# Nanobody changes against a Brachyspira HicB antitoxin

The target is a type II toxin-antitoxin system HicB family antitoxin from Brachyspira.

Target sequence, possibly a single domain: MNKKFFAYIEYDKETDVYVGYIPSIAGAHTQADTLEELYIKLKEVLDLCLEEMDSDEINTIPEFVKIEEIELV

Starting nanobody, numbered sequentially: EVQLQASGGGLVQAGGSLRLSCAASGRGASRYTVAWFRQAPGKEREFVTAIDWNGRFTSYTDSVKGRFTISRDNAKNTVYLEMNSLKPEDTAVYYCATPSLGVALLLSREGLYEYWGQGTQVTVSS

Structure prediction before any mutation:
Amino acid sequence: MNKKFFAYIEYDKETDVYVGYIPSIAGAHTQADTLEELYIKLKEVLDLCLEEMDSDEINTIPEFVKIEEIELV
Amino acid sequence: EVQLQASGGGLVQAGGSLRLSCAASGRGASRYTVAWFRQAPGKEREFVTAIDWNGRFTSYTDSVKGRFTISRDNAKNTVYLEMNSLKPEDTAVYYCATPSLGVALLLSREGLYEYWGQGTQVTVSS
Repeated sequence: MNKKFFAYIEYDKETDVYVGYIPSIAGAHTQADTLEELYIKLKEVLDLCLEEMDSDEINTIPEFVKIEEIELV
Repeated sequence: EVQLQASGGGLVQAGGSLRLSCAASGRGASRYTVAWFRQAPGKEREFVTAIDWNGRFTSYTDSVKGRFTISRDNAKNTVYLEMNSLKPEDTAVYYCATPSLGVALLLSREGLYEYWGQGTQVTVSS
């Protein structure tokens, strides 16, 4: 069964790239010039991570609950 | 593209110390994982250590743990390798490299590294 993962994506103005990482997998990240390329690379990162993880490691991946916007006054 | 410049190699007696530098330039240079690999004469290139793009994850091969320390200064786009308690077995050409993909579990995989610097020679005399 394929798992769903969420990526946090930023545009880095200093380096002119999109940076994406997967909070539930430590160190899983990539960058690309376009969001389309970034998505492809993030899938490749996920495929590599899941291929190398055993069942105990996969079972410790945190369950996604929510992304929440927090507004300060 | 990312360009890497390794420096700081030299000749040192066993038990001595050296600091290697890997200066990065180019688009996205501060957002890359950096690793050090080394190749001794007649041997395959081997993983030494790596540091993640934000410095939160480091990895060391067992033979250098406790003796080598990797760090980064993102303001200078430079990664440092402090090598202490050097042994003749550490003699090699040291290369810094960066992947297009960053995965902490896979930082030792040579095939993930797309950009490589020129090597710097480290020679440890007995």

All structures and outcomes here are computed predictions, untested by experiment.

## W53Q

The first candidate replaces the binder's CDR2 tryptophan with glutamine. The starting design has no reliable pose, so W53 has no assignable contacts. With W53Q introduced, predicted affinity falls. The pose remains uncertain, and the start stays the running best.

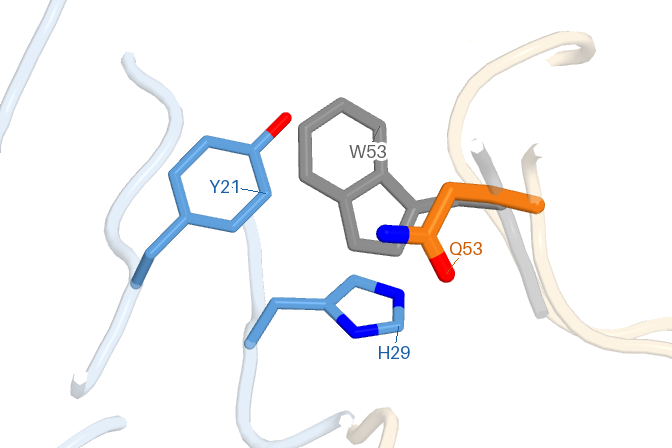
W53Q near target Y21 and H29, with the old side chain gray, the new one orange and target residues blue. In every panel, a dashed line is a polar contact in that particular model; the text goes by what most predictions agree on, which may be fewer bonds.

## G102L

Leucine adds a hydrophobic side chain at G102 in CDR3, whose partners are unknown. For G102L, the model expects binding to weaken. No trustworthy placement emerges to explain why.

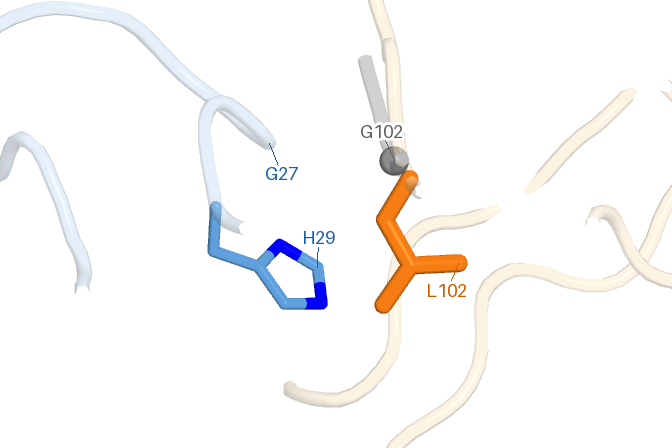
G102L near target G27 and H29.

## V103M

V103, also unplaced in CDR3, becomes the longer, more flexible methionine. Scoring of V103M places its predicted binding about level with the running best. Docking stays unresolved, and valine is kept.

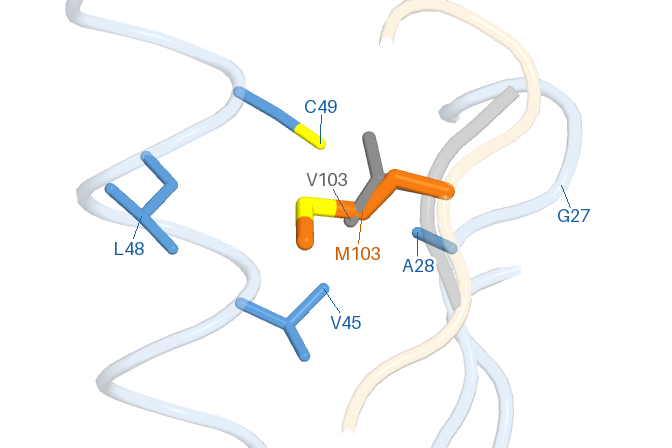
V103M near target V45, L48 and C49.

## W53Q and L105Y

This candidate pairs glutamine at CDR2 position 53 with tyrosine at CDR3 position 105; neither original residue has defined contacts. With both introduced, predicted affinity drops. There is still no dependable pose, and since W53Q is unfavorable alone, tyrosine cannot be assigned the blame.

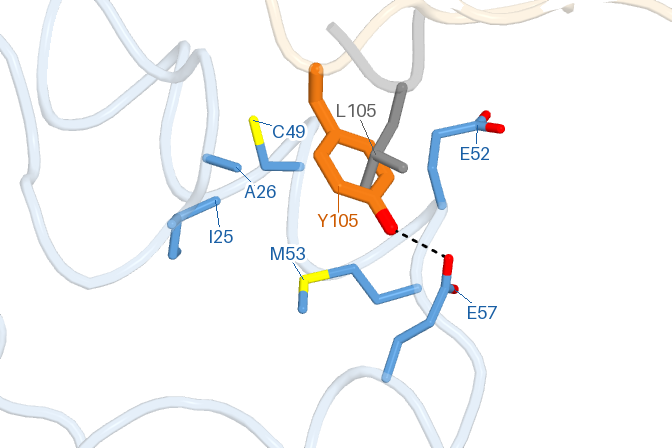
L105Y near target E52, M53 and E57.

## P99A

Alanine frees the backbone at P99, an early CDR3 residue without established partners. For P99A, the model expects binding to hold. The complex remains ill-defined, and proline stays.

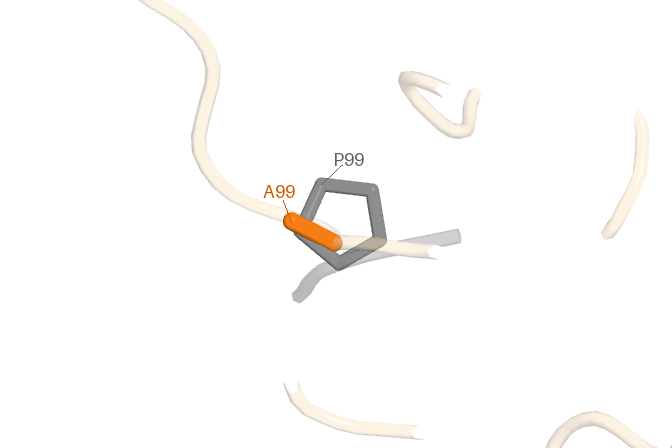
P99A, with no target residue close enough to draw.

## D52R

Arginine reverses the charge of CDR2 residue D52, whose contacts are also unknown. Scoring of D52R places its predicted binding below the running best. Without a credible pose, the cause is unclear.

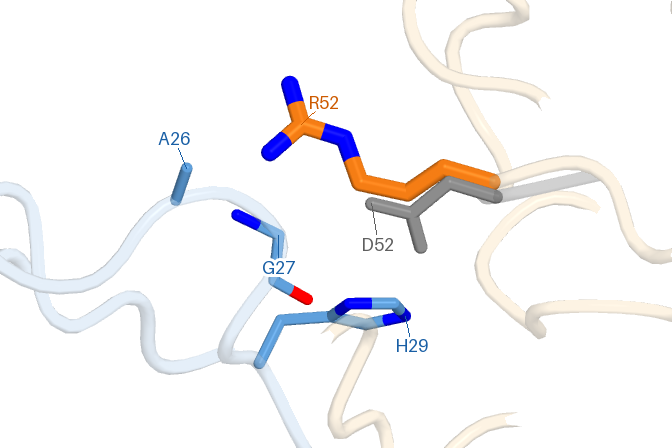
D52R near target A26, G27 and H29.

## T33V

Valine replaces the hydroxyl of T33, still unplaced in CDR1, with a methyl group. With T33V introduced, predicted affinity holds steady. The binder finds no settled position, and threonine is retained.

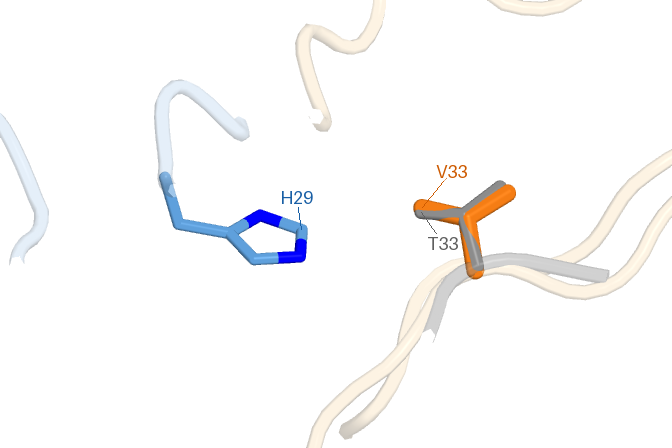
T33V near target H29.

## T33D, G102N and L105K

This candidate puts aspartate in CDR1 and asparagine and lysine in CDR3, all at positions without defined contacts. For the combination, the model expects binding to strengthen, making it the running best.

A reliable pose now appears. Binder D33 hydrogen-bonds to target H29. Binder N102 rests against that histidine and bonds to its backbone, including a backbone-to-backbone link. Binder K105 forms a salt bridge with target E57 and hydrogen-bonds to the backbone of target E52. These directional interactions plausibly anchor the binder, though no single change can take the credit.

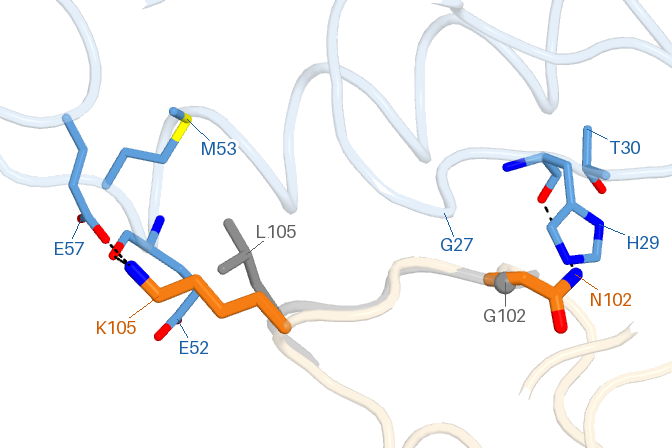
G102N and L105K near target H29, E52 and E57.

## N102Y

Tyrosine replaces the CDR3 asparagine that lies against target H29 and bonds to its backbone. Scoring of N102Y places its predicted binding below the running best. The pose becomes unreliable. Together with the earlier leucine, this suggests that bulk fits poorly so close to the target's strand.

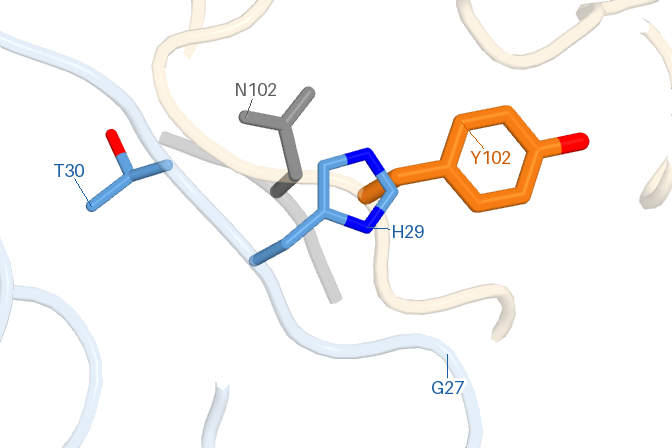
N102Y near target G27, H29 and T30.

## S30A, D33A and L112Y

In CDR1, S30 hydrogen-bonds to target D12 and D33 to target H29; both become alanine. In CDR3, L112, which touches target L48, becomes tyrosine. With these introduced, predicted affinity falls sharply and the pose is lost. Missing hydrogen bonds, the larger ring or both could be responsible.

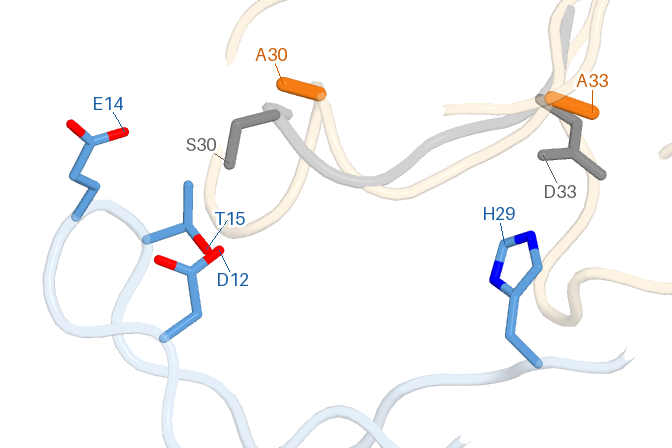
S30A and D33A near target D12, T15 and H29, with the variant laid onto the earlier design's pose.

## A104P

Proline replaces CDR3 residue A104, whose backbone hydrogen-bonds to that of target A26. For A104P, the model expects binding to rise, and the change is carried forward.

Proline gives up that bond and nestles against target G27. Binder R56, S100 and V103 gain contacts with target A26, K41 and V45, respectively. Meanwhile, binder R31 and R109 lose salt bridges to target D12 and E52, and binder L112 eases away from target L48. The ring may stiffen CDR3 in a shape that fits well enough to outweigh those losses.

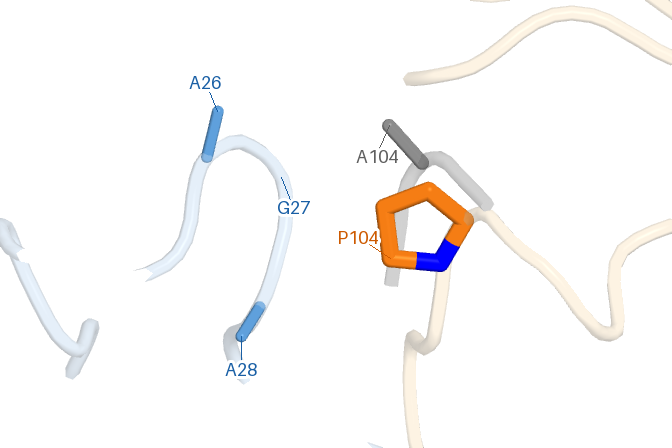
A104P near target A26, G27 and A28.

## Y32D

Aspartate replaces Y32, a CDR1 residue with no consistent target contact. Scoring of Y32D places its predicted binding above the running best, which it replaces.

Binder D32 hydrogen-bonds to target Q31, as does the backbone of binder G28. Binder W53 meets target V19 and binder R31 recovers its salt bridge, while binder S30 and R56 lose their contacts. A short hydrogen-bond acceptor probably suits this polar stretch of strand better than the ring.

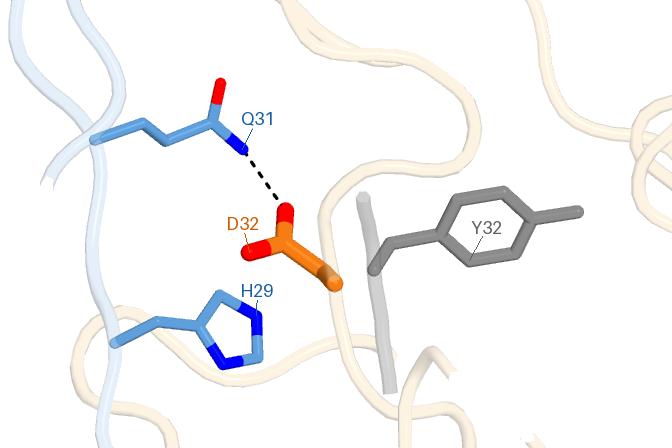
Y32D near target H29 and Q31.

## S100A and N102S

Both changes shorten CDR3 side chains. S100 hydrogen-bonds to target K41 and, through its backbone, to target T30; N102 bonds to both the backbone and side chain of target H29. With the pair introduced, predicted affinity rises, giving a new running best.

Binder A100 keeps only the T30 bond. Binder S102 preserves the backbone pairing, side-chain bond and close contact with H29. Binder D32 now bonds to H29 too, and binder S30 and R56 regain their partners. Binder R31 loses target D12 and V19, and binder R27 loses a bond to the backbone of target D16. Smaller side chains may seat the loop more comfortably, but this candidate cannot separate their effects.

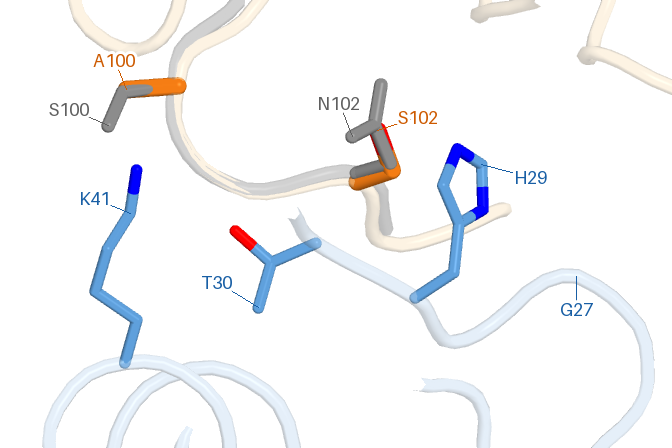
S100A and N102S near target H29, T30 and K41.

## K105L

Leucine returns at CDR3 position 105, where lysine lies along target E52, bonds to its backbone and pairs with target E57. For K105L, the model expects binding to fall steeply. No dependable pose survives. Leucine offers neither charge nor a side-chain hydrogen-bond donor, so this acidic patch appears to need lysine's amine.

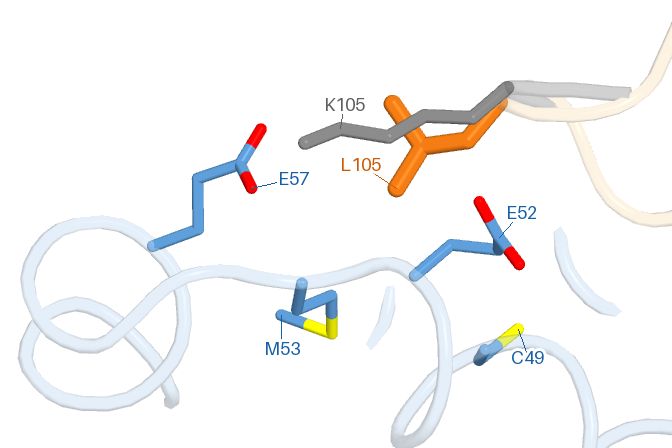
K105L near target E52, M53 and E57.

## G28A

Alanine adds a methyl group to G28 in CDR1, whose backbone hydrogen-bonds to target T15 and Q31. Scoring of G28A places its predicted binding below the running best.

Binder A28 only grazes those residues. Binder R27 loses target D16 and binder S30 loses target D12, although binder D32 bonds to Q31. Glycine's small size or backbone freedom probably allows the loop's close approach.

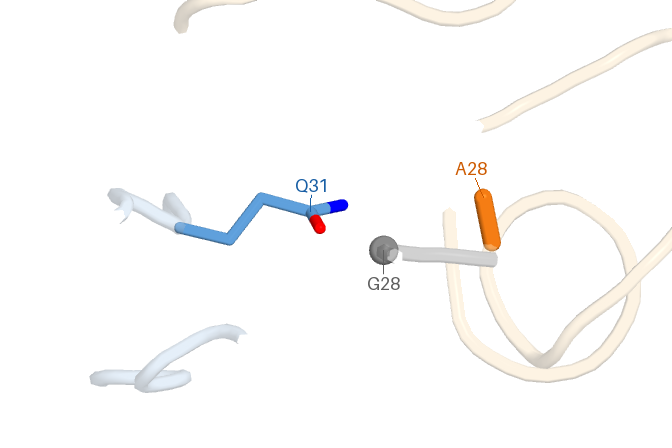
G28A near target Q31, with the old binder laid onto the new pose.

## L112Y

Tyrosine replaces CDR3 residue L112, which now just brushes target L48. With L112Y introduced, predicted affinity drops sharply.

Binder Y112 sits against L48, binder R31 gains salt bridges to target E10 and D12, and binder R27 bonds to the backbone of target D16. Binder D32 loses its bond to target H29. These contacts do not explain so large a decline, but tyrosine may also have contributed to the drop seen alongside S30A and D33A.

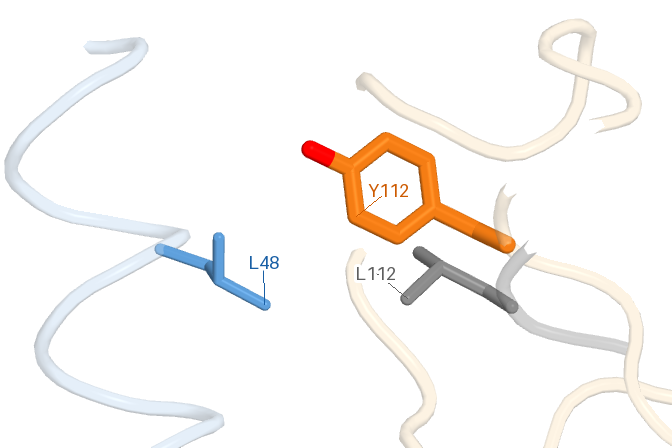
L112Y near target L48.

## R27K, R56Y and L101Q

This candidate changes every CDR. R27 forms a salt bridge with target D16, R56 touches target A26, and L101 lies against target K41, E44 and V45. For the combination, the model expects binding to weaken greatly, and the pose becomes uncertain. Polar glutamine may sit poorly where leucine covered the helix, but either arginine replacement could also be responsible.

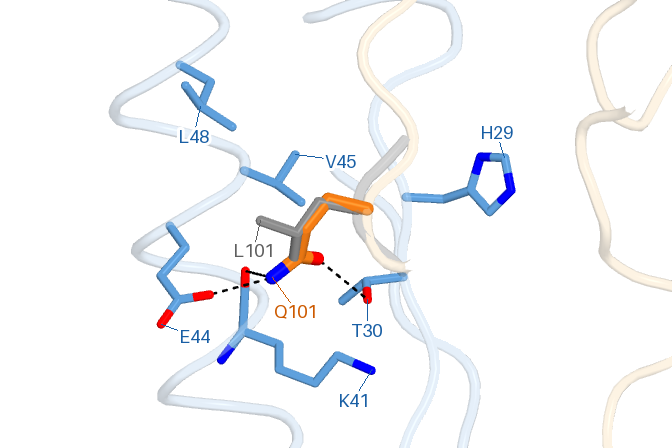
L101Q near target K41, E44, V45 and L48.

## V103L

Leucine enlarges V103, the CDR3 residue tucked against target V45, L48 and C49. Scoring of V103L places its predicted binding far below the running best. The binder loses its defined placement, suggesting a snug site suited to compact valine. Methionine's earlier neutral result came without a reliable pose, so it says little about this fit.

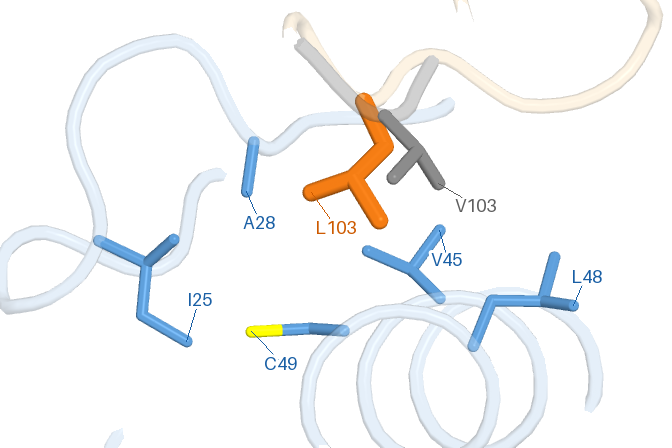
V103L near target V45, L48 and C49.

## A100S

Serine returns at CDR3 position 100, where alanine's backbone bonds to target T30. With A100S introduced, predicted affinity holds about steady, and alanine stays.

Binder S100 keeps that bond and restores the one to target K41, apparently to little benefit. This points to N102S as the source of the earlier paired gain.

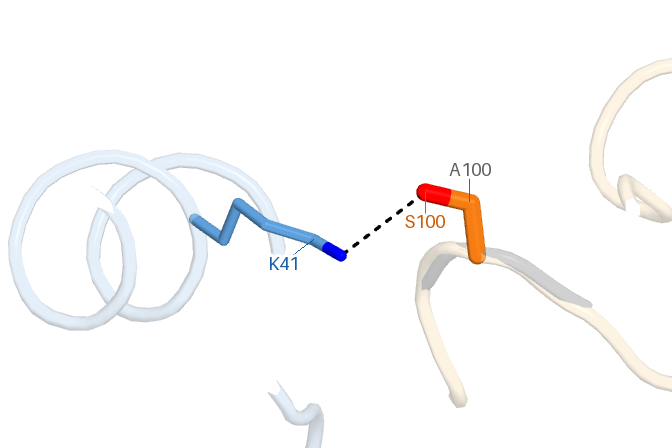
A100S near target K41.

## The resulting design and the target's preferences

The overall best carries Y32D, T33D, S100A, G102S, A104P and L105K. Its interface is confidently modelled, and its predicted binding is far better than the start's.

Final sequence: EVQLQASGGGLVQAGGSLRLSCAASGRGASRDDVAWFRQAPGKEREFVTAIDWNGRFTSYTDSVKGRFTISRDNAKNTVYLEMNSLKPEDTAVYYCATPALSVPKLLSREGLYEYWGQGTQVTVSS

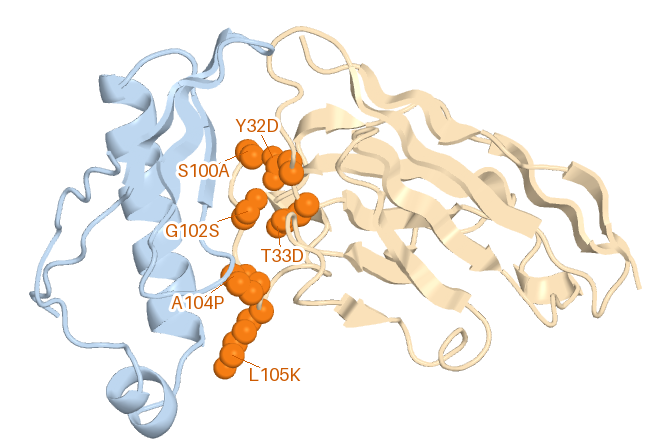
The whole final complex, with the target pale blue, the binder pale orange and side chains that differ from the start as orange spheres.

The predictions favor a CDR3 that pairs its backbone with the target's strand at H29 and T30. Binder position 102 prefers a small polar residue, with serine best of those tried, while position 100 accepts alanine or serine. Proline suits position 104, against target G27. Hydrophobic binder residues L101, V103 and L106 cover the target's helix from K41 to E52, and binder K105 supplies a positive charge for target E57.

In CDR1, the predictions favor glycine at 28 and aspartate at 32, facing the target's T15, H29 and Q31. Binder R27 and S30 add polar contacts with target D16, D12 and T15. Binder D33 is retained, though it makes no steady contact in the final model and its own contribution is unproven. In CDR2, binder W53 covers target V19, Y21 and H29, while binder R56 and F57 meet target A26.

The predictions disfavor bulk at binder position 102 and the changes G28A, V103L, K105L and L112Y. Added contacts alone do not ensure stronger predicted binding.